# Designing a minibinder for a Chloroflexota VOC domain

The target is a VOC domain-containing protein from a Chloroflexota bacterium; the sequence used may be one domain of it. The site is a surface of strands bordered by helices and loops.

Target sequence: MFKGIRGVFIRVADLEEATERYLRLFGGTLTQRHAFEDLGFDTSVITYDNGTYIELISPLDEEGPVARALRSRGEGLHQISFDNDDPRACVEHLRDSEVRLVNDPGRGEPVTQQIFVHPRDVNGVLVQVGNTPFD

The starting binder has 64 residues and three helices, and its position on the target is uncertain.

Starting sequence: MDKIFKYYLEIIVAQLYEEYGEPKDQKEFNKILYKELEKLKKKGKLKNIKILDEAFKKVLEKLK

A model of the two together, with the target as the first chain:
Amino acid sequence: MFKGIRGVFIRVADLEEATERYLRLFGGTLTQRHAFEDLGFDTSVITYDNGTYIELISPLDEEGPVARALRSRGEGLHQISFDNDDPRACVEHLRDSEVRLVNDPGRGEPVTQQIFVHPRDVNGVLVQVGNTPFD
Amino acid sequence: MDKIFKYYLEIIVAQLYEEYGEPKDQKEFNKILYKELEKLKKKGKLKNIKILDEAFKKVLEKLK
Repeated sequence: MFKGIRGVFIRVADLEEATERYLRLFGGTLTQRHAFEDLGFDTSVITYDNGTYIELISPLDEEGPVARALRSRGEGLHQISFDNDDPRACVEHLRDSEVRLVNDPGRGEPVTQQIFVHPRDVNGVLVQVGNTPFD
Repeated sequence: MDKIFKYYLEIIVAQLYEEYGEPKDQKEFNKILYKELEKLKKKGKLKNIKILDEAFKKVLEKLK
């Protein structure tokens, strides 16, 4: 079942300034710095000793999905990612709880991707569950 | 790279629910992903067409 928060994504306007700020204020280790030019955004991942992370994202263009989210929602929390031992069991629990799931492959399908709880069911917060490509 | 590409595309598109509405199932969500890929293609953002074609095929294989 759910084991707590694995990490968070935070939208920021200026990635370098935010990365410097978070490292100075909260420490951690900058473990990934990568521009996804094809998707129009830039990233920094700060990892802590307990295995959790903060991922900062910022737009590289004016019209991509991150730029649009930044204009409509401002800087702030983009999503919370939950850790779990069994993503199939976690997703089945959420389906039985009748919350709205995004990117749900459906009952009987393996969970090989990320699934999200829609923000309208969790106080405006996008919640990510499921497998990541980094394991 | 295509697993990482899809991973981030899903995350950044999932926050556009006010723009696209609430997808009822994965088929509807994949259509949104496809629309966002087409916008990126039209703007010339998808410069590495060979790599993108492989990632795009995997997204399309999820559309049933």

Every structure and effect here is a prediction, and none rests on a binding measurement. Each variant is made from the best design so far and compared with it. Replacements are always in the binder.

## The binder's three helices

What does K3Y, near the start of helix 1, do?

Result: Predicted binding is reduced. Neither the lysine nor the tyrosine version settles reliably on the target, so contacts offer no explanation.

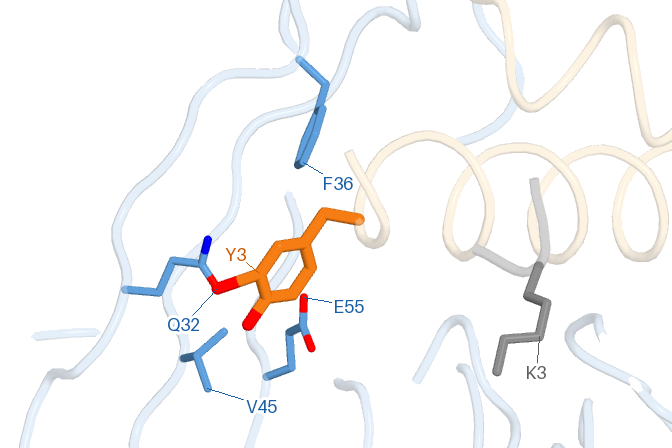
K3Y with the old binder laid onto the new pose: old side chain gray, new one orange, and target Q32, F36, V45 and E55 blue. Throughout, dashed lines are the polar contacts of just the one model drawn; some don't hold up in repeat predictions, and the text doesn't count them.

How does Q26L, in helix 2, fare?

Result: It comes out behind in the prediction. The side chain loses its polar amide, but with placement still uncertain, no particular contact can be blamed.

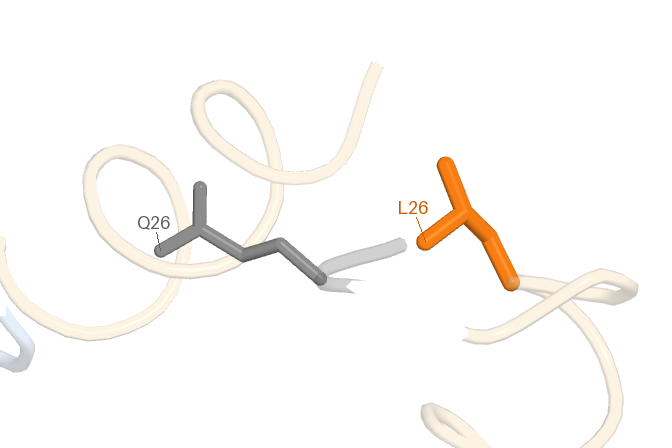
Q26L with the old binder laid onto the new pose, and no target residue close enough to draw.

What happens with D53E, in helix 3?

Result: The variant is predicted to bind far more tightly and becomes the best design so far. The binder now has a defined position on the target. Yet E53, with the same charge and one more methylene, makes no consistent target contact, so the cause is unclear.

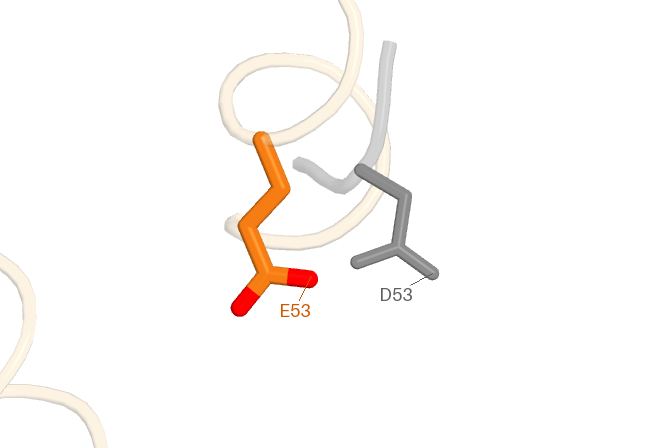
D53E with the old binder laid onto the new pose, and no target residue near enough to show.

## Helix 1 and the start of helix 2

What is the effect of Q15M, midway along helix 1?

Result: This is a poorer predicted binder, and Q15 stays. The glutamine lies against target R73 and H78, with a backbone hydrogen bond to R73. Methionine keeps H78 but trades R73 for P65 and V66. The binder shifts, and its L16 leaves target R68 and A69; the new contacts apparently do not compensate in this setting.

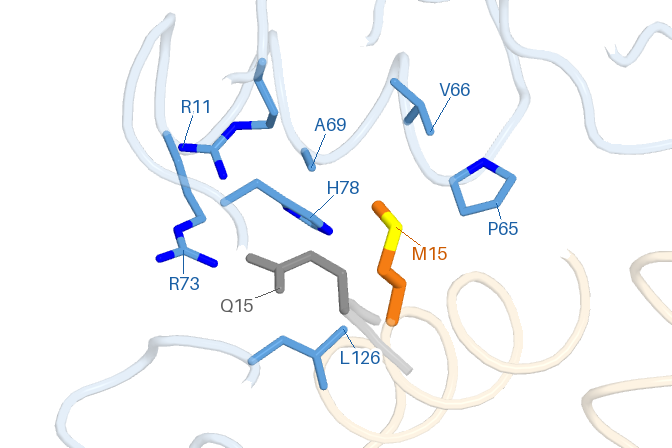
Q15M beside target P65, V66, R73 and H78.

How do F5I, Y8W, Q26A and K39I fare together?

Result: Predicted binding is greatly reduced, and placement becomes uncertain again. Binder F5 had rested on target D38 and L39, and Q26 on N103 and P105. Binder Y8 had sat among target F9, F36 and F41 while hydrogen bonding to E55. Removing K39's positive charge near target R68 does not rescue the set, and no single replacement can be blamed.

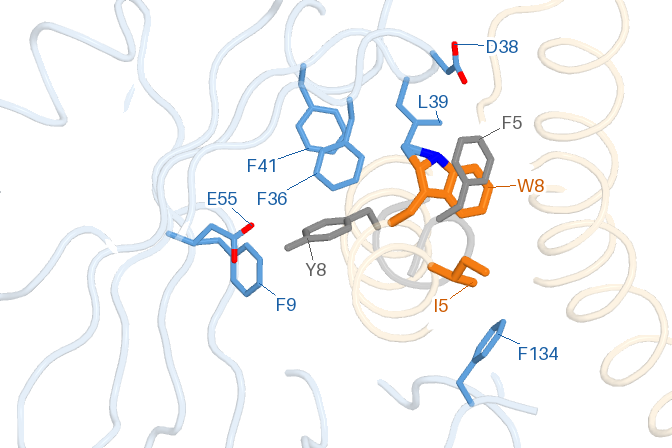
Y8W and F5I with target F9, F36, D38, L39, F41 and E55.

What about Q26M alone?

Result: It is predicted to be very harmful, leaving no dependable binding position. Binder Q26 touches target N103 and P105 and shares a backbone hydrogen bond with D104. Methionine could make that backbone bond too, so the difference presumably lies in how its flexible, nonpolar side chain fits this loop.

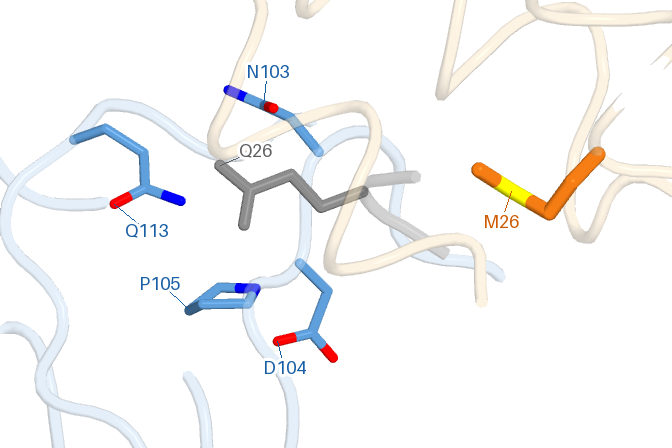
Q26M laid onto the earlier design's pose, near target N103, D104, P105 and Q113.

What follows from combining E10G, Q15D, E22D and Q26E?

Result: The variant falls far behind in the prediction and has no settled position. Beforehand, binder E10 hydrogen bonds to target N103 and Q114, and binder E22 forms salt bridges with target R100 and R120. Shortening both may break these links, though the new charges at positions 15 and 26 could also contribute.

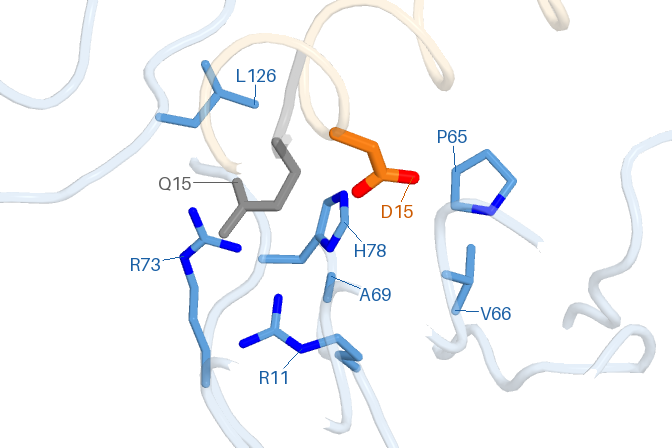
Q15D laid onto the earlier design's pose, near target P65, V66, R73 and H78.

How does helix 1 respond to Y7E, E10R, I11M and A14K?

Result: This is a far poorer predicted binder, with uncertain placement. Binder Y7 had lain along target Q114 and T132 to F134, I11 against F9, Q79 and F116, and A14 against F116 and L126. Putting charges on this largely nonpolar face and reversing the charge at position 10 are plausible causes, but they are not separated here.

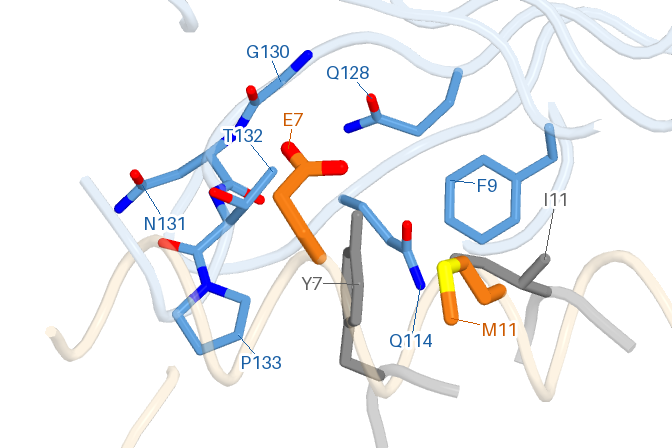
Y7E and I11M laid onto the earlier design's pose, with target F9, Q114, T132 and P133.

What does Y17F, which removes a hydroxyl, do?

Result: Predicted binding is sharply reduced, and the binder's position becomes unreliable. Binder Y17 rests against target R73, H118 and P119. Its hydroxyl may suit those partly polar surroundings, but no hydrogen bond is seen that would explain so large an effect.

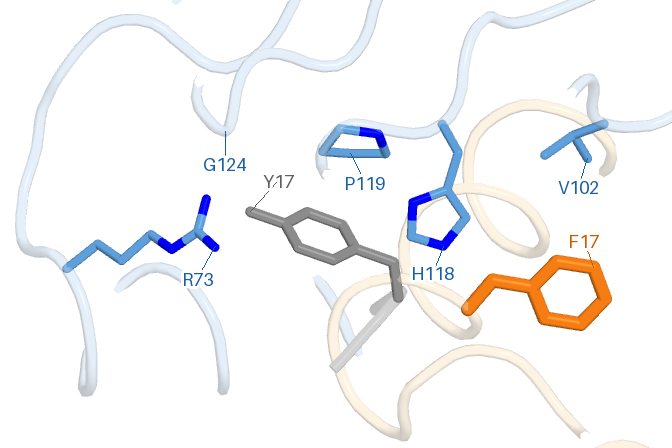
Y17F near target R73, V102, H118 and P119.

## The rim around target P65

How does L16N, in helix 1, compare?

Result: Predicted binding is improved, and N16 is carried forward. Leucine lies on target P65, R68 and A69, whereas asparagine hydrogen bonds to the backbone of P65. Binder Q15 also gains a hydrogen bond to target R73. These polar links may outweigh the lost packing.

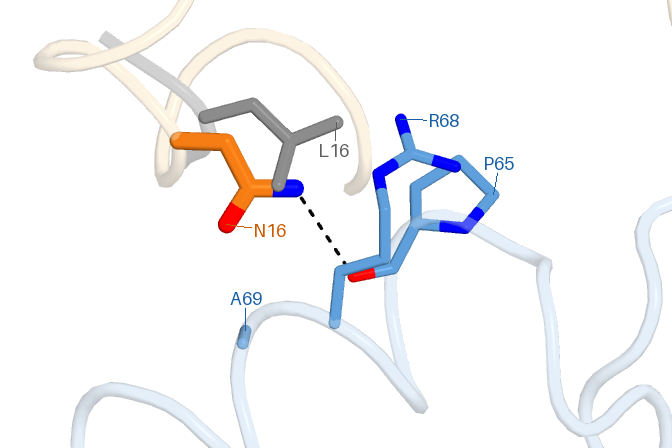
L16N beside target P65, R68 and A69.

What do Q15M, N16L, Q26F and I49M do as a group?

Result: The variant comes out ahead in the prediction and becomes the best design so far. The binder shifts, and hydrogen bonds at positions 15, 16 and 26 give way to packing. Binder M15 meets target P65, V66 and H78, L16 meets P65, and F26 covers V102 to D104. From helix 3, M49 reaches target L39 and P65, where isoleucine had no lasting contact.

Broader nonpolar contact may explain the gain, but no one replacement earns the credit. Q15M alone was predicted to be harmful and N16L undoes an earlier gain, so context seems to matter.

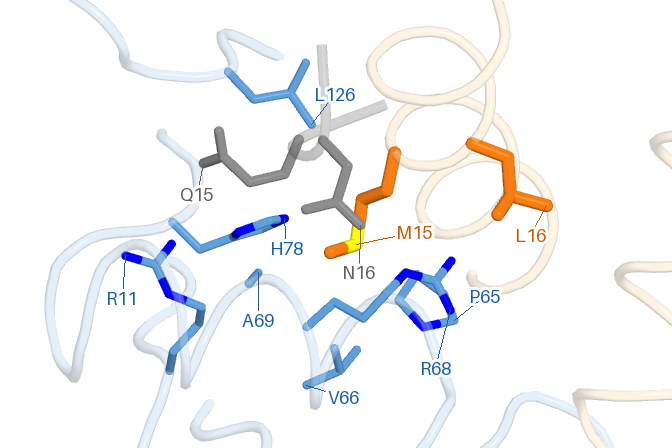
Q15M and N16L with target P65, V66, R68, A69 and H78.

What does N48G do in the loop before helix 3?

Result: Predicted binding is essentially unchanged, and N48 is kept. Both residues only graze target E37 and D38, so the side chain probably contributes little.

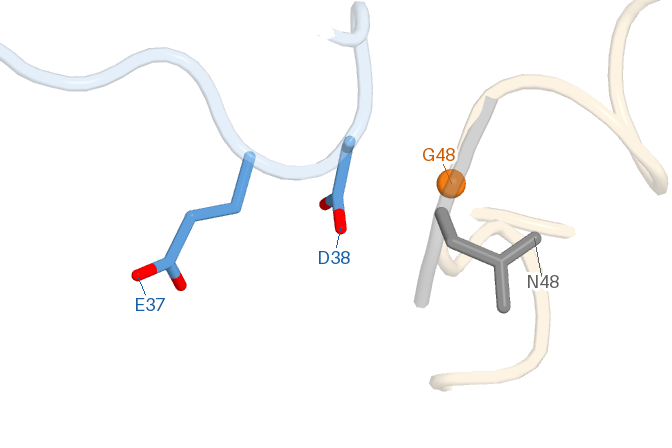
N48G near target E37 and D38.

## The central strands and their neighboring loops

How do E10N, I12M, E18Q and E53D fare together?

Result: The variant is predicted to bind far more weakly. Binder Q18 touches target P119 but lacks E18's salt bridge to R73, and M12 keeps target F41 while swapping P65 for V66. Binder N10 still hydrogen bonds to target Q114, and D53 preserves the salt bridge that E53 now makes with target R68. The lost charge pair is one suspect, though none is isolated.

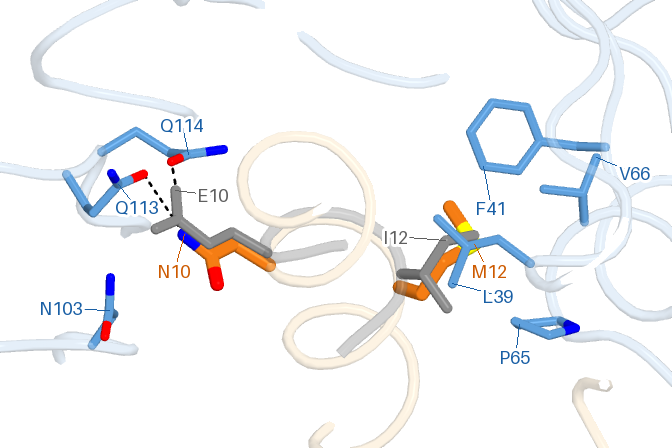
E10N and I12M with target F41, P65, V66, Q113 and Q114.

What is the effect of Y17R?

Result: It is predicted to be harmful. Binder Y17 now rests on target V102; arginine keeps that contact and adds a hydrogen bond to N103. However, binder F26 loses V102 and I4 loses target F134, so the extra bond may come at the cost of packing elsewhere.

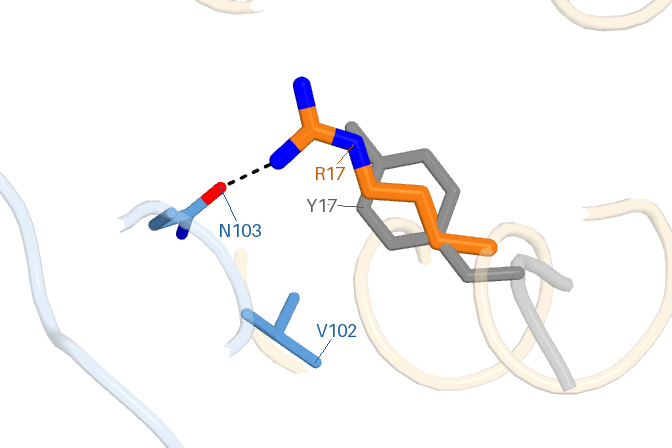
Y17R beside target V102 and N103.

What happens with F5S, I11L, L16A and E19I in helix 1?

Result: The set comes out far behind in the prediction. Binder S5 gives up target D38 and L39, A16 scarcely reaches P65, and I19 touches R68 but cannot form a salt bridge. Binder L11 retains target F9 and F116. Lost packing and charge pairing probably add up, in unknown shares.

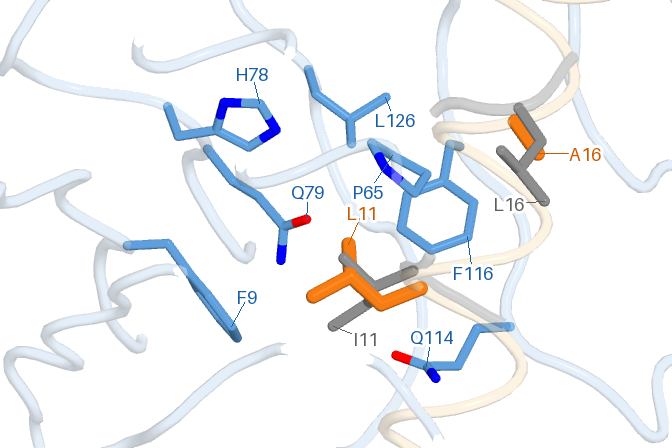
I11L and L16A with target F9, P65, Q79 and F116.

How does V13L, also in helix 1, fare?

Result: It is a better predicted binder and becomes the best design so far. Neither residue contacts the target consistently, but binder I4 gains target H34, I12 gains L39, and M49 gains a backbone hydrogen bond with E37. Leucine favors helices more than valine does, so it may help indirectly by steadying helix 1.

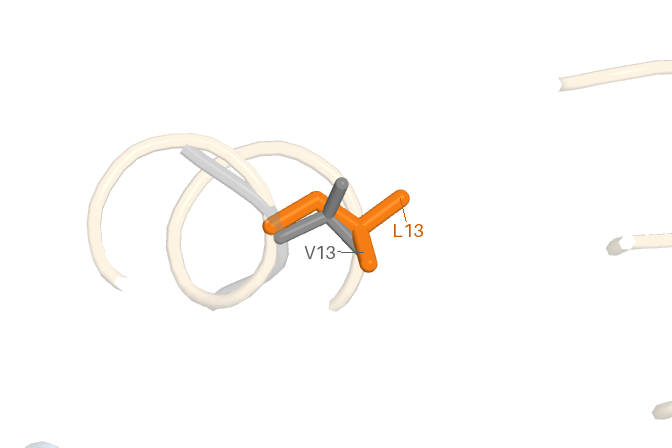
V13L, with no target residue close enough to draw.

What does E10G do on its own?

Result: Predicted binding is reduced, so E10 stays. The glutamate lies against target Q113 and Q114 and hydrogen bonds to Q114's side chain and backbone. Glycine only brushes this area. Losing those bonds is a likely cause, and glycine may also loosen the helix.

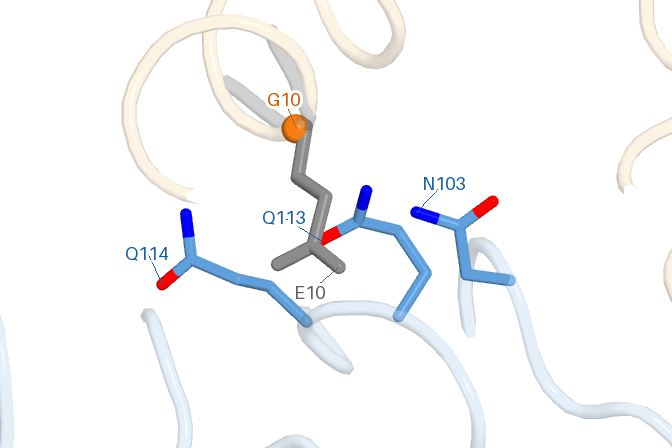
E10G near target N103, Q113 and Q114.

How does Y8D compare?

Result: This variant is predicted to bind much more weakly. Binder Y8 fits against target F36, F41 and T43 and hydrogen bonds to E55. Aspartate still touches both phenylalanines but loses T43 and the hydrogen bond. Its negative charge sits close to E55, and repulsion probably compounds the loss of the ring.

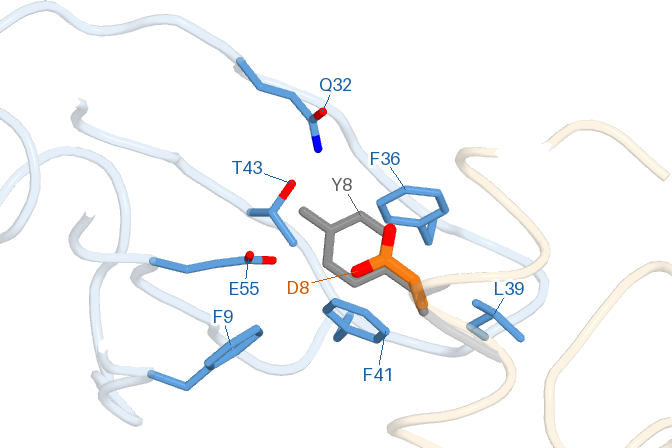
Y8D among target F36, F41, T43 and E55.

What is the effect of F26S, in helix 2?

Result: It is a poorer predicted binder, and F26 is retained. The ring spans target V102, N103 and D104, while serine makes only a glancing contact with D104. Broad coverage seems useful here, although the earlier leucine and methionine variants suggest that nonpolar character alone is insufficient.

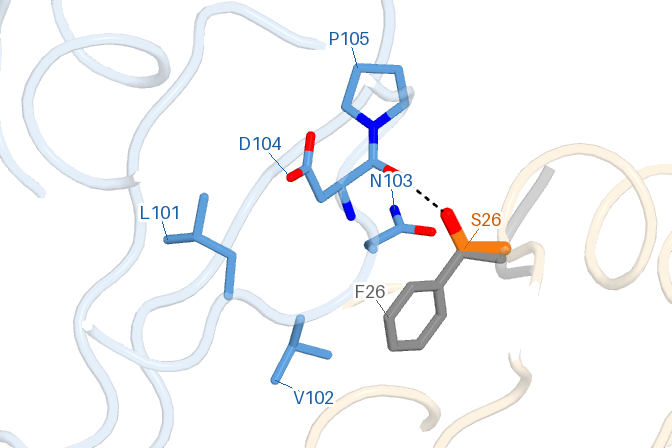
F26S beside target V102, N103 and D104.

## The whole interface

The best design overall carries V13L, Q15M, Q26F, I49M and D53E. It comes out far ahead of the start in the prediction, with a confidently modelled interface.

Final sequence: MDKIFKYYLEIILAMLYEEYGEPKDFKEFNKILYKELEKLKKKGKLKNMKILEEAFKKVLEKLK

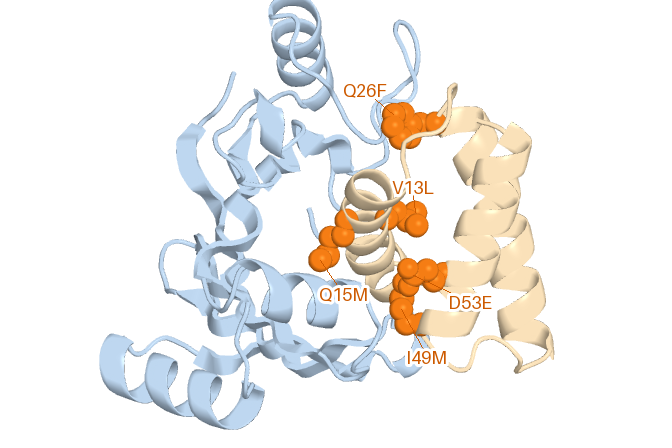
The final complex, with the target pale blue, the binder pale orange and side chains that differ from the start as orange spheres.

The predictions favor a binder whose first helix presents a mostly nonpolar face to the target's strands. Binder Y8 offers a ring to target F36 and F41 and a hydroxyl to E55, while Y7 spans F9 and T132 to F134. Binder I11 and the small A14 cover target F116. Nonpolar F5, I12, M15, L16 and M49 line the patch around target L39 and P65, although position 16 also accepts asparagine in one setting. Much of this support comes from contacts and grouped replacements.

Around that core, the predictions favor glutamate at binder position 10 for target Q114, tyrosine at 17 and phenylalanine at 26 near target V102, and leucine at 13 away from direct contact. Glutamates at 18, 19, 22 and 53 pair with target R73, R68, R100 and R68, respectively. The predictions disfavor a negative charge at position 8 beside target E55, stripping down the side chains at 10 or 26, and exchanging Y17 for phenylalanine or arginine.